Biochemist: The target is a response regulator receiver domain-containing protein from Alphaproteobacteria: MTDQPLITIVDDDAGIRSSLDGLVRSLGYRVALFDSAEGFLESQAASECDCVVSDVQMPGGMTGIELISALKATGRTVPIILISAFTGQDARAEAQKAGAYCALRKPFDGEDLVTCIERALTD

The starting design is a 90-residue minibinder: SPNWKFRLSSRIEQVLETLEDLVAKAVPDDEAAQRTILEILENSSKRLRRELFERVKKGEISEEEAEREILRGFSRFSGFIKKLEEARRQ

Predicted starting complex, target first:
């Protein structure tokens, strides 16, 4: 079987993980799901994935912004798309400053996420 | 015992010290990576302490439940750090 791009989804909300899983698989991509940044970082997906979609706020552990820093510190360069409620302009600006490839505000248009993923995979 | 704040604080500090030692061993020659990961650990522990203290104070969780959350965080971070150490040695 030809290996399609692997998209990692990191979000502590099971409903959001399920919705994104369905959307991303409908595009023909493989998906790996995690409920925490640390679980993702420990996994084989951390070394093999082609793009990460992560929530910013994940109680009990790393934030999605900290995930960007952790991956950089481990020498991994993979595009990261952050999704967040953006309760203030500082959170969105912080995501862009931290090096997120895209930052999307919840609720977001599925087409915008698809555009972010497809751009991340071709750049 | 009436001193649950002290016991949880002590557990958090113990876990943090252990994780910090693991980071130093995992990436001994990369000061930038050490600093980044240590900062994440410190900030994560501060957020965890604040959240758990409020929930225990409000009666939303027990001290035992709070301790399980601390140990779960330890397990998650130690797994990541061990994976990093193994990758760096290969």

Where do they meet?

Structural biologist: Binder helices 2 and 3 cover a site built around the target's loop from Pro59 to Thr63, which includes Met62. Target helices flank it, with Glu38, Leu41 and Glu42 on one side and Glu66, Ser69, Ala70, Ala73 and Thr74 on the other. All structures and binding effects here come from computation, not measurement. Each variant is built on and compared with the reference, meaning the best design so far.

Biochemist: Tell me plainly whether N43Y helps or harms binding.

Structural biologist: It harms predicted binding badly. Asn43, on binder helix 2, only grazes the target's Glu66, and with tyrosine there is no reliable model of the complex. The ring may be too bulky for that margin. The starting design remains the reference.

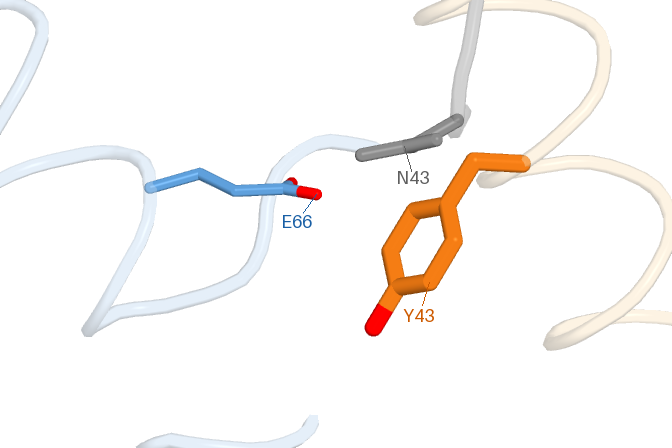
N43Y beside target Glu66, with the old side chain in gray, the new one in orange and the target residue in blue. These views use one predicted model apiece and draw its polar contacts as dashes; the description keeps to bonds found in a majority of the models.

Biochemist: Will I40L with F77Y let the binder engage more strongly?

Structural biologist: No, far less strongly, by prediction. The binder's Ile40, on helix 2, rests against target Met62, Glu66 and Ala70, while its Phe77, on helix 3, meets target Glu38 and Met62. The variant cannot be placed with confidence. Packing around Met62 may be sensitive to altered branching, an added hydroxyl, or both.

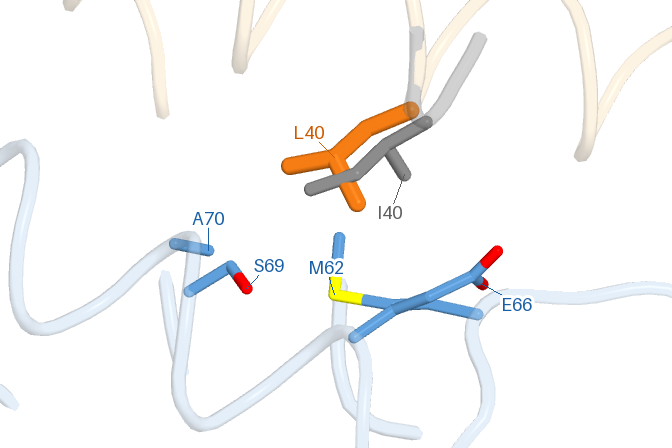
I40L with target Met62, Glu66, Ser69 and Ala70.

Biochemist: What's the effect of T36W with S44M?

Structural biologist: Negative, and heavily so in the model. On binder helix 2, Thr36 leans on target Ser69, and Ser44 skims target Gly61, Met62 and Glu66. No dependable complex emerges after the mutations. Either larger side chain could hold the helix away from the surface.

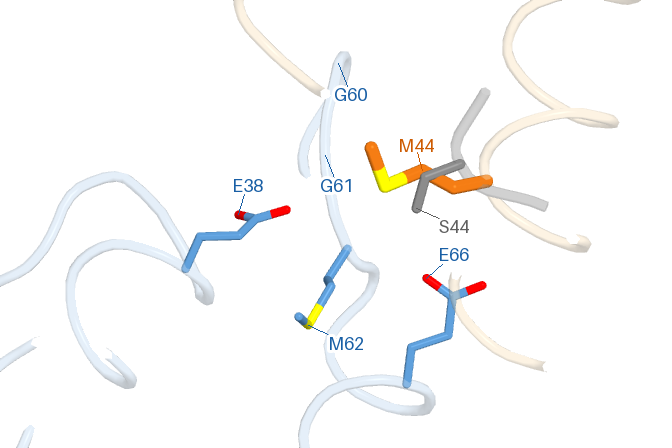
S44M with target Glu38, Gly60, Gly61, Met62 and Glu66.

Biochemist: Would L48F with F77A help or hurt the interaction?

Structural biologist: They are predicted to hurt it greatly. Leu48, on binder helix 2, hardly reaches target Gly60, whereas alanine at 77 removes the ring that covers target Glu38 and Met62. That loss is a plausible cause, but the mutations come together and the variant's placement is uncertain.

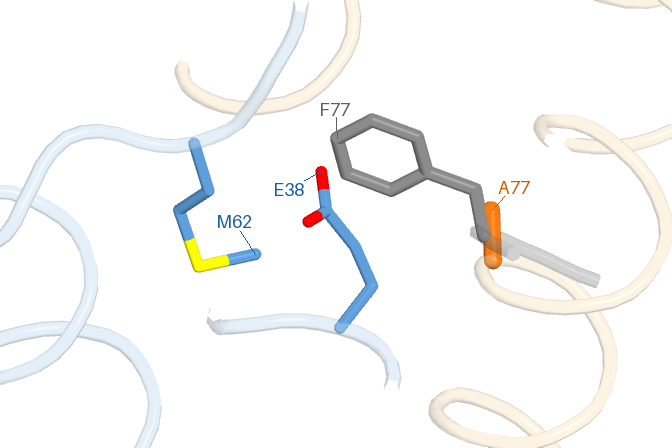
F77A with target Glu38 and Met62.

Biochemist: Could T36F with R47T give a tighter hold?

Structural biologist: No, a much looser hold is expected, with no clear docking. Arg47, on binder helix 2, forms a salt bridge with target Glu66 and a hydrogen bond to the backbone of target Gly61. Threonine has neither its charge nor its reach, and phenylalanine at 36 may also crowd target Ser69.

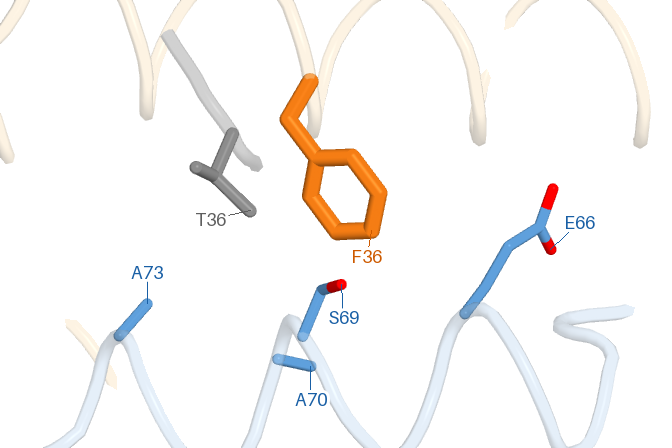
T36F with target Glu66, Ser69, Ala70 and Ala73.

Biochemist: Is the D30V variant a better binder than the reference?

Structural biologist: No, it is computed to be far poorer. Asp30 lies in a binder loop without any lasting target contact, yet the valine variant finds no convincing bound position. The contacts don't explain this.

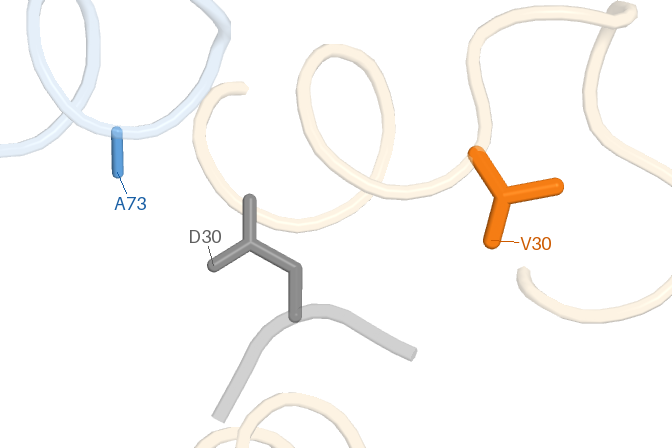
D30V laid onto the earlier design's pose, with target Ala73.

Biochemist: Do F77K and G79N together help or harm binding?

Structural biologist: They harm it severely in the prediction, leaving the complex ill defined. Lysine puts a charge where the binder's Phe77 covers target Met62, which probably costs more than any attraction to target Glu38 returns. Gly79, also on binder helix 3, only brushes target Glu42, and asparagine's share is unknown.

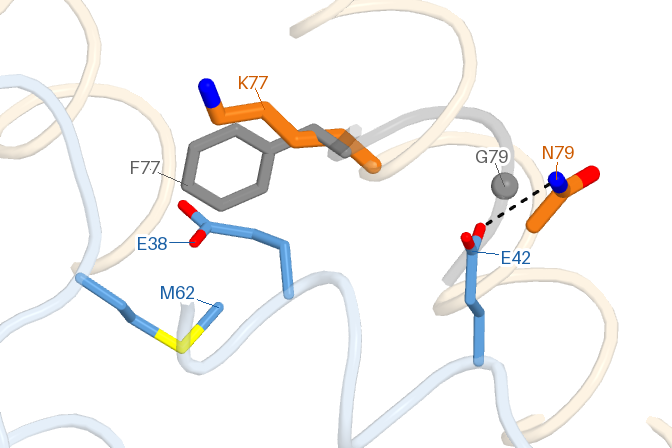
F77K and G79N with target Glu38, Glu42 and Met62.

Biochemist: Will I40V with E51D make the binder engage more strongly?

Structural biologist: No, much less strongly, as modelled. The binder's Val40 keeps target Met62 and Glu66 but loses Ala70. Further along helix 2, Asp51 gives up glutamate's faint contact with target Pro59 and Gly60. Binder Phe80 also comes off Met62, so shortening these side chains may loosen neighbouring packing.

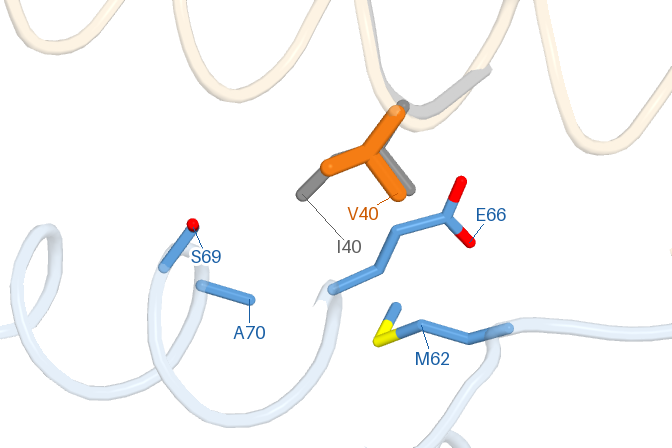
I40V with target Met62, Glu66, Ser69 and Ala70.

Biochemist: What's the effect of R47N?

Structural biologist: Strongly negative for predicted binding, with no trustworthy bound arrangement. Here the binder's Arg47 is replaced alone. Asparagine is short and neutral, which suggests that reaching both target Glu66 and the Gly61 backbone takes a long, positive side chain.

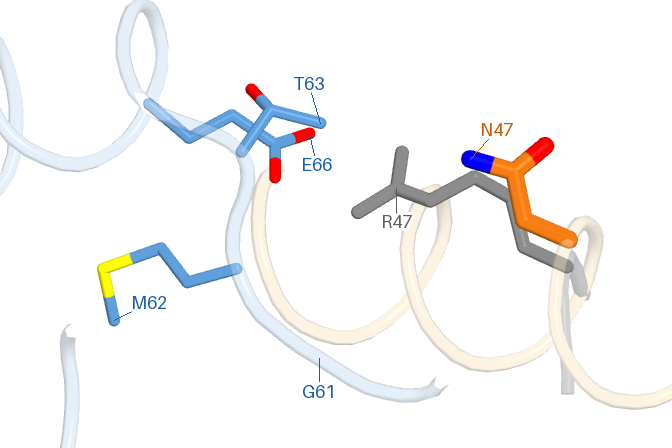
R47N with target Gly61, Met62, Thr63 and Glu66.

Biochemist: Would T36S help or hurt?

Structural biologist: Hurt, by a wide computed margin. The binder's Thr36 sits against target Ser69, while serine holds no steady contact. Both have a hydroxyl, so threonine's methyl group probably supplies the fit.

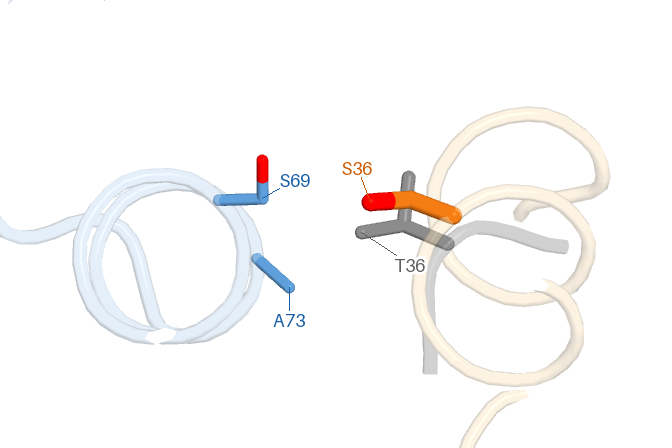
T36S with target Ser69 and Ala73.

Biochemist: Could L38K with F74Y tighten the hold?

Structural biologist: No, the predicted hold stays similar. Binder positions 38, on helix 2, and 74, on helix 3, make no persistent target contact before or after, which may be why they tolerate more polar side chains. Neither mutation is kept.

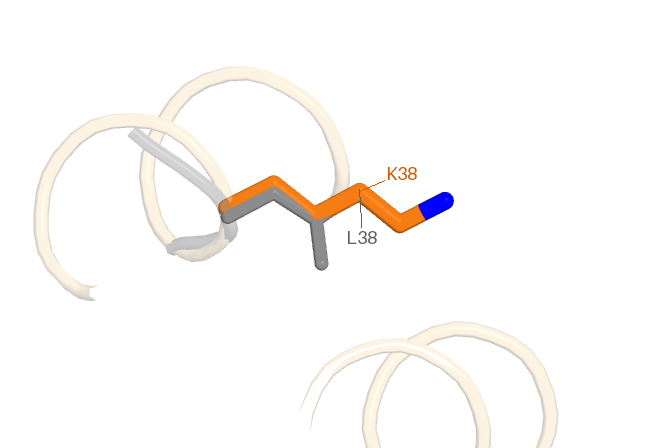
L38K, with no target residue close enough to draw.

Biochemist: Is the variant with G79D and K83E a better binder?

Structural biologist: No, a far poorer one is predicted, and its docking is unresolved. The binder's Lys83, on helix 3, lies against target Glu42, which binder Gly79 just reaches. Trading a positive charge for two negative ones beside that glutamate probably causes repulsion.

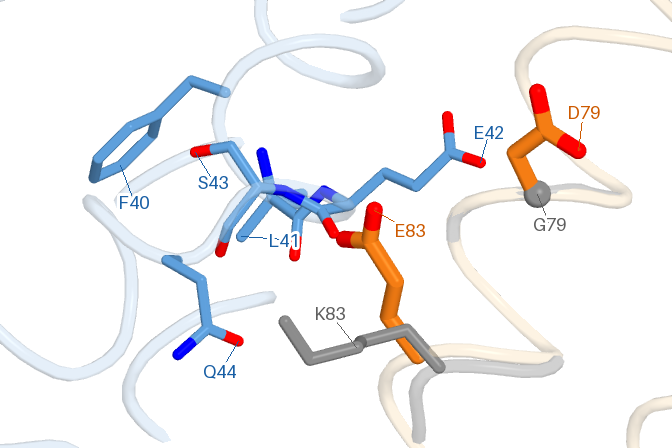
K83E and G79D laid onto the earlier design's pose, with target Phe40 through Gln44.

Biochemist: Plainly, does A24R help or harm?

Structural biologist: It helps predicted binding. Position 24 is on binder helix 1, and neither alanine nor arginine steadily touches the target, so contacts offer no explanation. Added positive charge might suit this acidic site from a distance. This variant becomes the reference.

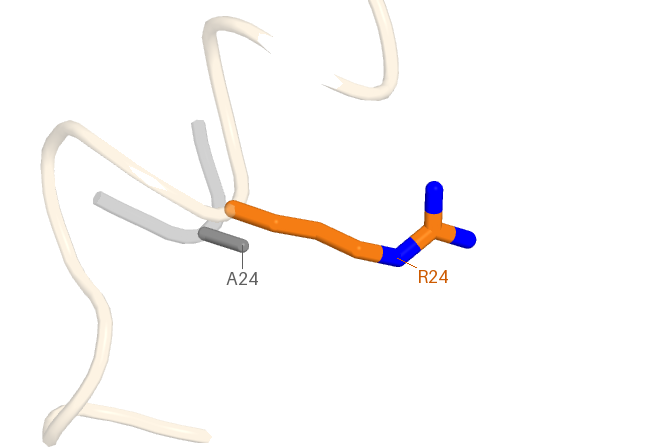
A24R, with no target residue close enough to draw.

Biochemist: Will F77M with K83E let it engage more strongly?

Structural biologist: No, far less strongly in the model. The binder's Met77 still meets target Glu38 and Met62, and its Glu83 still meets target Glu42, though its Arg76 loses the reference's contact with target Ser36. Keeping a contact may not be enough: methionine lacks the flat ring, and glutamate faces a like charge.

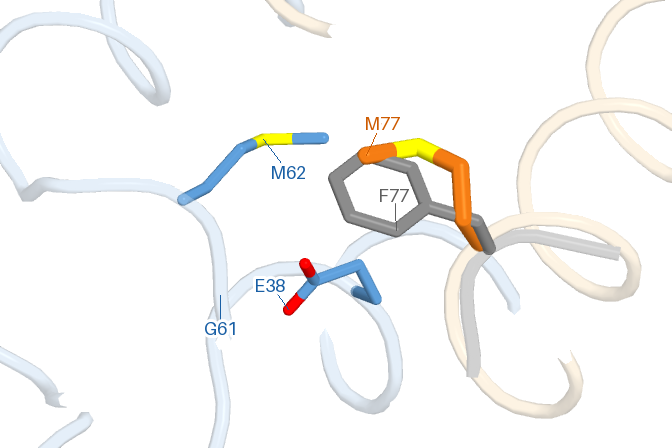
F77M with target Glu38, Gly61 and Met62.

Biochemist: What do E51V and G79E do to binding?

Structural biologist: The computed effect is negative, and large. Faint contacts become real packing, binder Val51 against target Pro59 and Gly60, and binder Glu79 against target Glu42. Binder Leu48 gains target Gly60, and binder Arg76 trades packing against target Ser36 for a hydrogen bond to it and a salt bridge with target Asp35. But binder Phe80 loses target Met62. That loss, or the pairing of glutamates, may outweigh the gains.

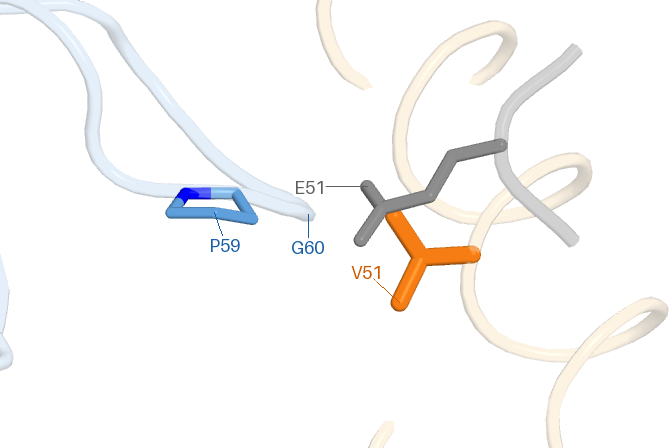
E51V with target Pro59 and Gly60.

Biochemist: Would I40V alone help or hurt?

Structural biologist: It is expected to hurt a great deal. The binder's Val40 again keeps target Met62 and Glu66 and loses Ala70. Binder Phe80 picks up Ala70, apparently without compensating. Isoleucine's extra carbon seems important for filling this space.

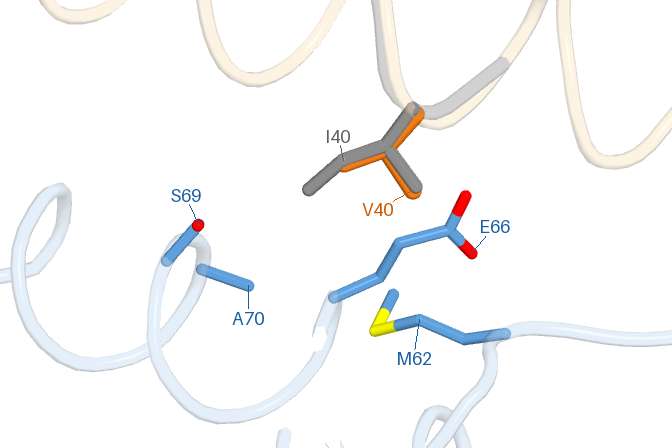
I40V with target Met62, Glu66, Ser69 and Ala70.

Biochemist: Could S44T with F80W give a tighter hold?

Structural biologist: Yes, a tighter hold is predicted. Binder Thr44 settles against target Gly61, which serine only skims. On binder helix 3, Trp80 keeps phenylalanine's contacts with target Leu41 and Met62, gives up Glu38 and Thr74, and gains Ala70. Binder Arg88 loses its hydrogen bond to the backbone of target Ala73. The larger ring may fill the hydrophobic patch better, though neither mutation is isolated. Both enter the reference.

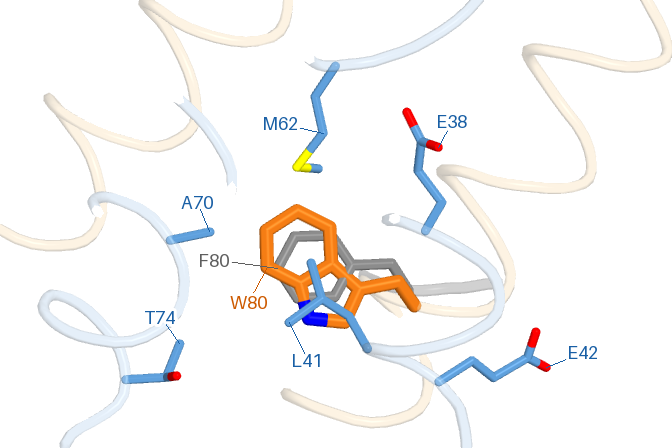
F80W with target Glu38, Leu41, Glu42, Met62, Ala70 and Thr74.

Biochemist: Is the variant with L22M and T44S a better binder than that reference?

Structural biologist: Yes, it is modelled as the better binder and becomes the reference. Position 22, on binder helix 1, has no stable target contact either way. Restored Ser44 goes from packing against target Gly61 to lightly touching Gly61, Met62 and Glu66, while binder Phe77 gains Gly61. Threonine therefore seems dispensable, but the credit cannot be divided.

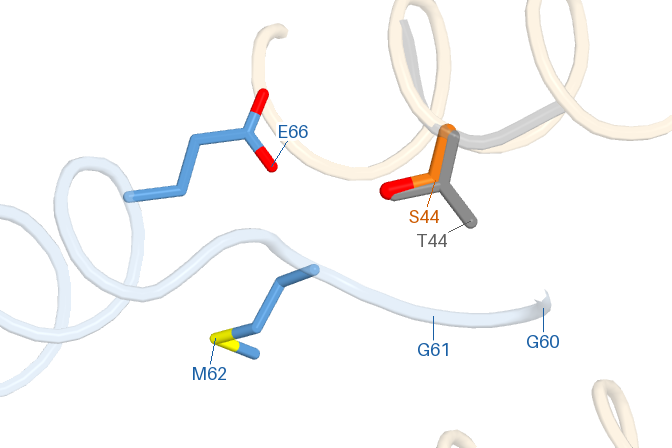
T44S with target Gly60, Gly61, Met62 and Glu66.

Biochemist: Which design comes out best overall?

Structural biologist: The one carrying L22M, A24R and F80W, which has a confidently modelled interface and is predicted to bind far better than the start: SPNWKFRLSSRIEQVLETLEDMVRKAVPDDEAAQRTILEILENSSKRLRRELFERVKKGEISEEEAEREILRGFSRFSGWIKKLEEARRQ

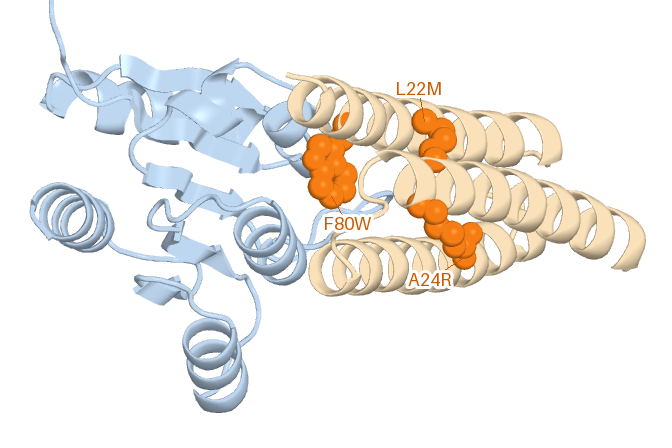
The final complex, with the target in pale blue, the binder in pale orange and the side chains changed by L22M, A24R and F80W as orange spheres.

Biochemist: So what does this target want from a binder?

Structural biologist: The predictions favor closely fitted hydrophobic side chains around target Met62: isoleucine at binder position 40, phenylalanine at 77, and a large aromatic at 80, where tryptophan also reaches target Leu41 and Ala70. Beside that core, they favor binder Arg47 spanning target Glu66 and the Gly61 backbone, and compact Thr36 against target Ser69 and Ala73. In the best design, the binder's positive Arg76 and Lys83 face target Glu38 and Glu42, its Leu84 covers target Thr74, and position 44 stays small.

They argue against shortening the binder's Ile40, Thr36 or Arg47, and against valine at its loop position 30. Variants that replace Phe77, add acids at 79 or 83, or put bulky groups at 36, 43 or 44 also fare badly, though mostly as paired mutations, so the blame is less certain. Extra contacts alone do not ensure better predicted binding, and positions away from the interface, such as the binder's Arg24, can matter too.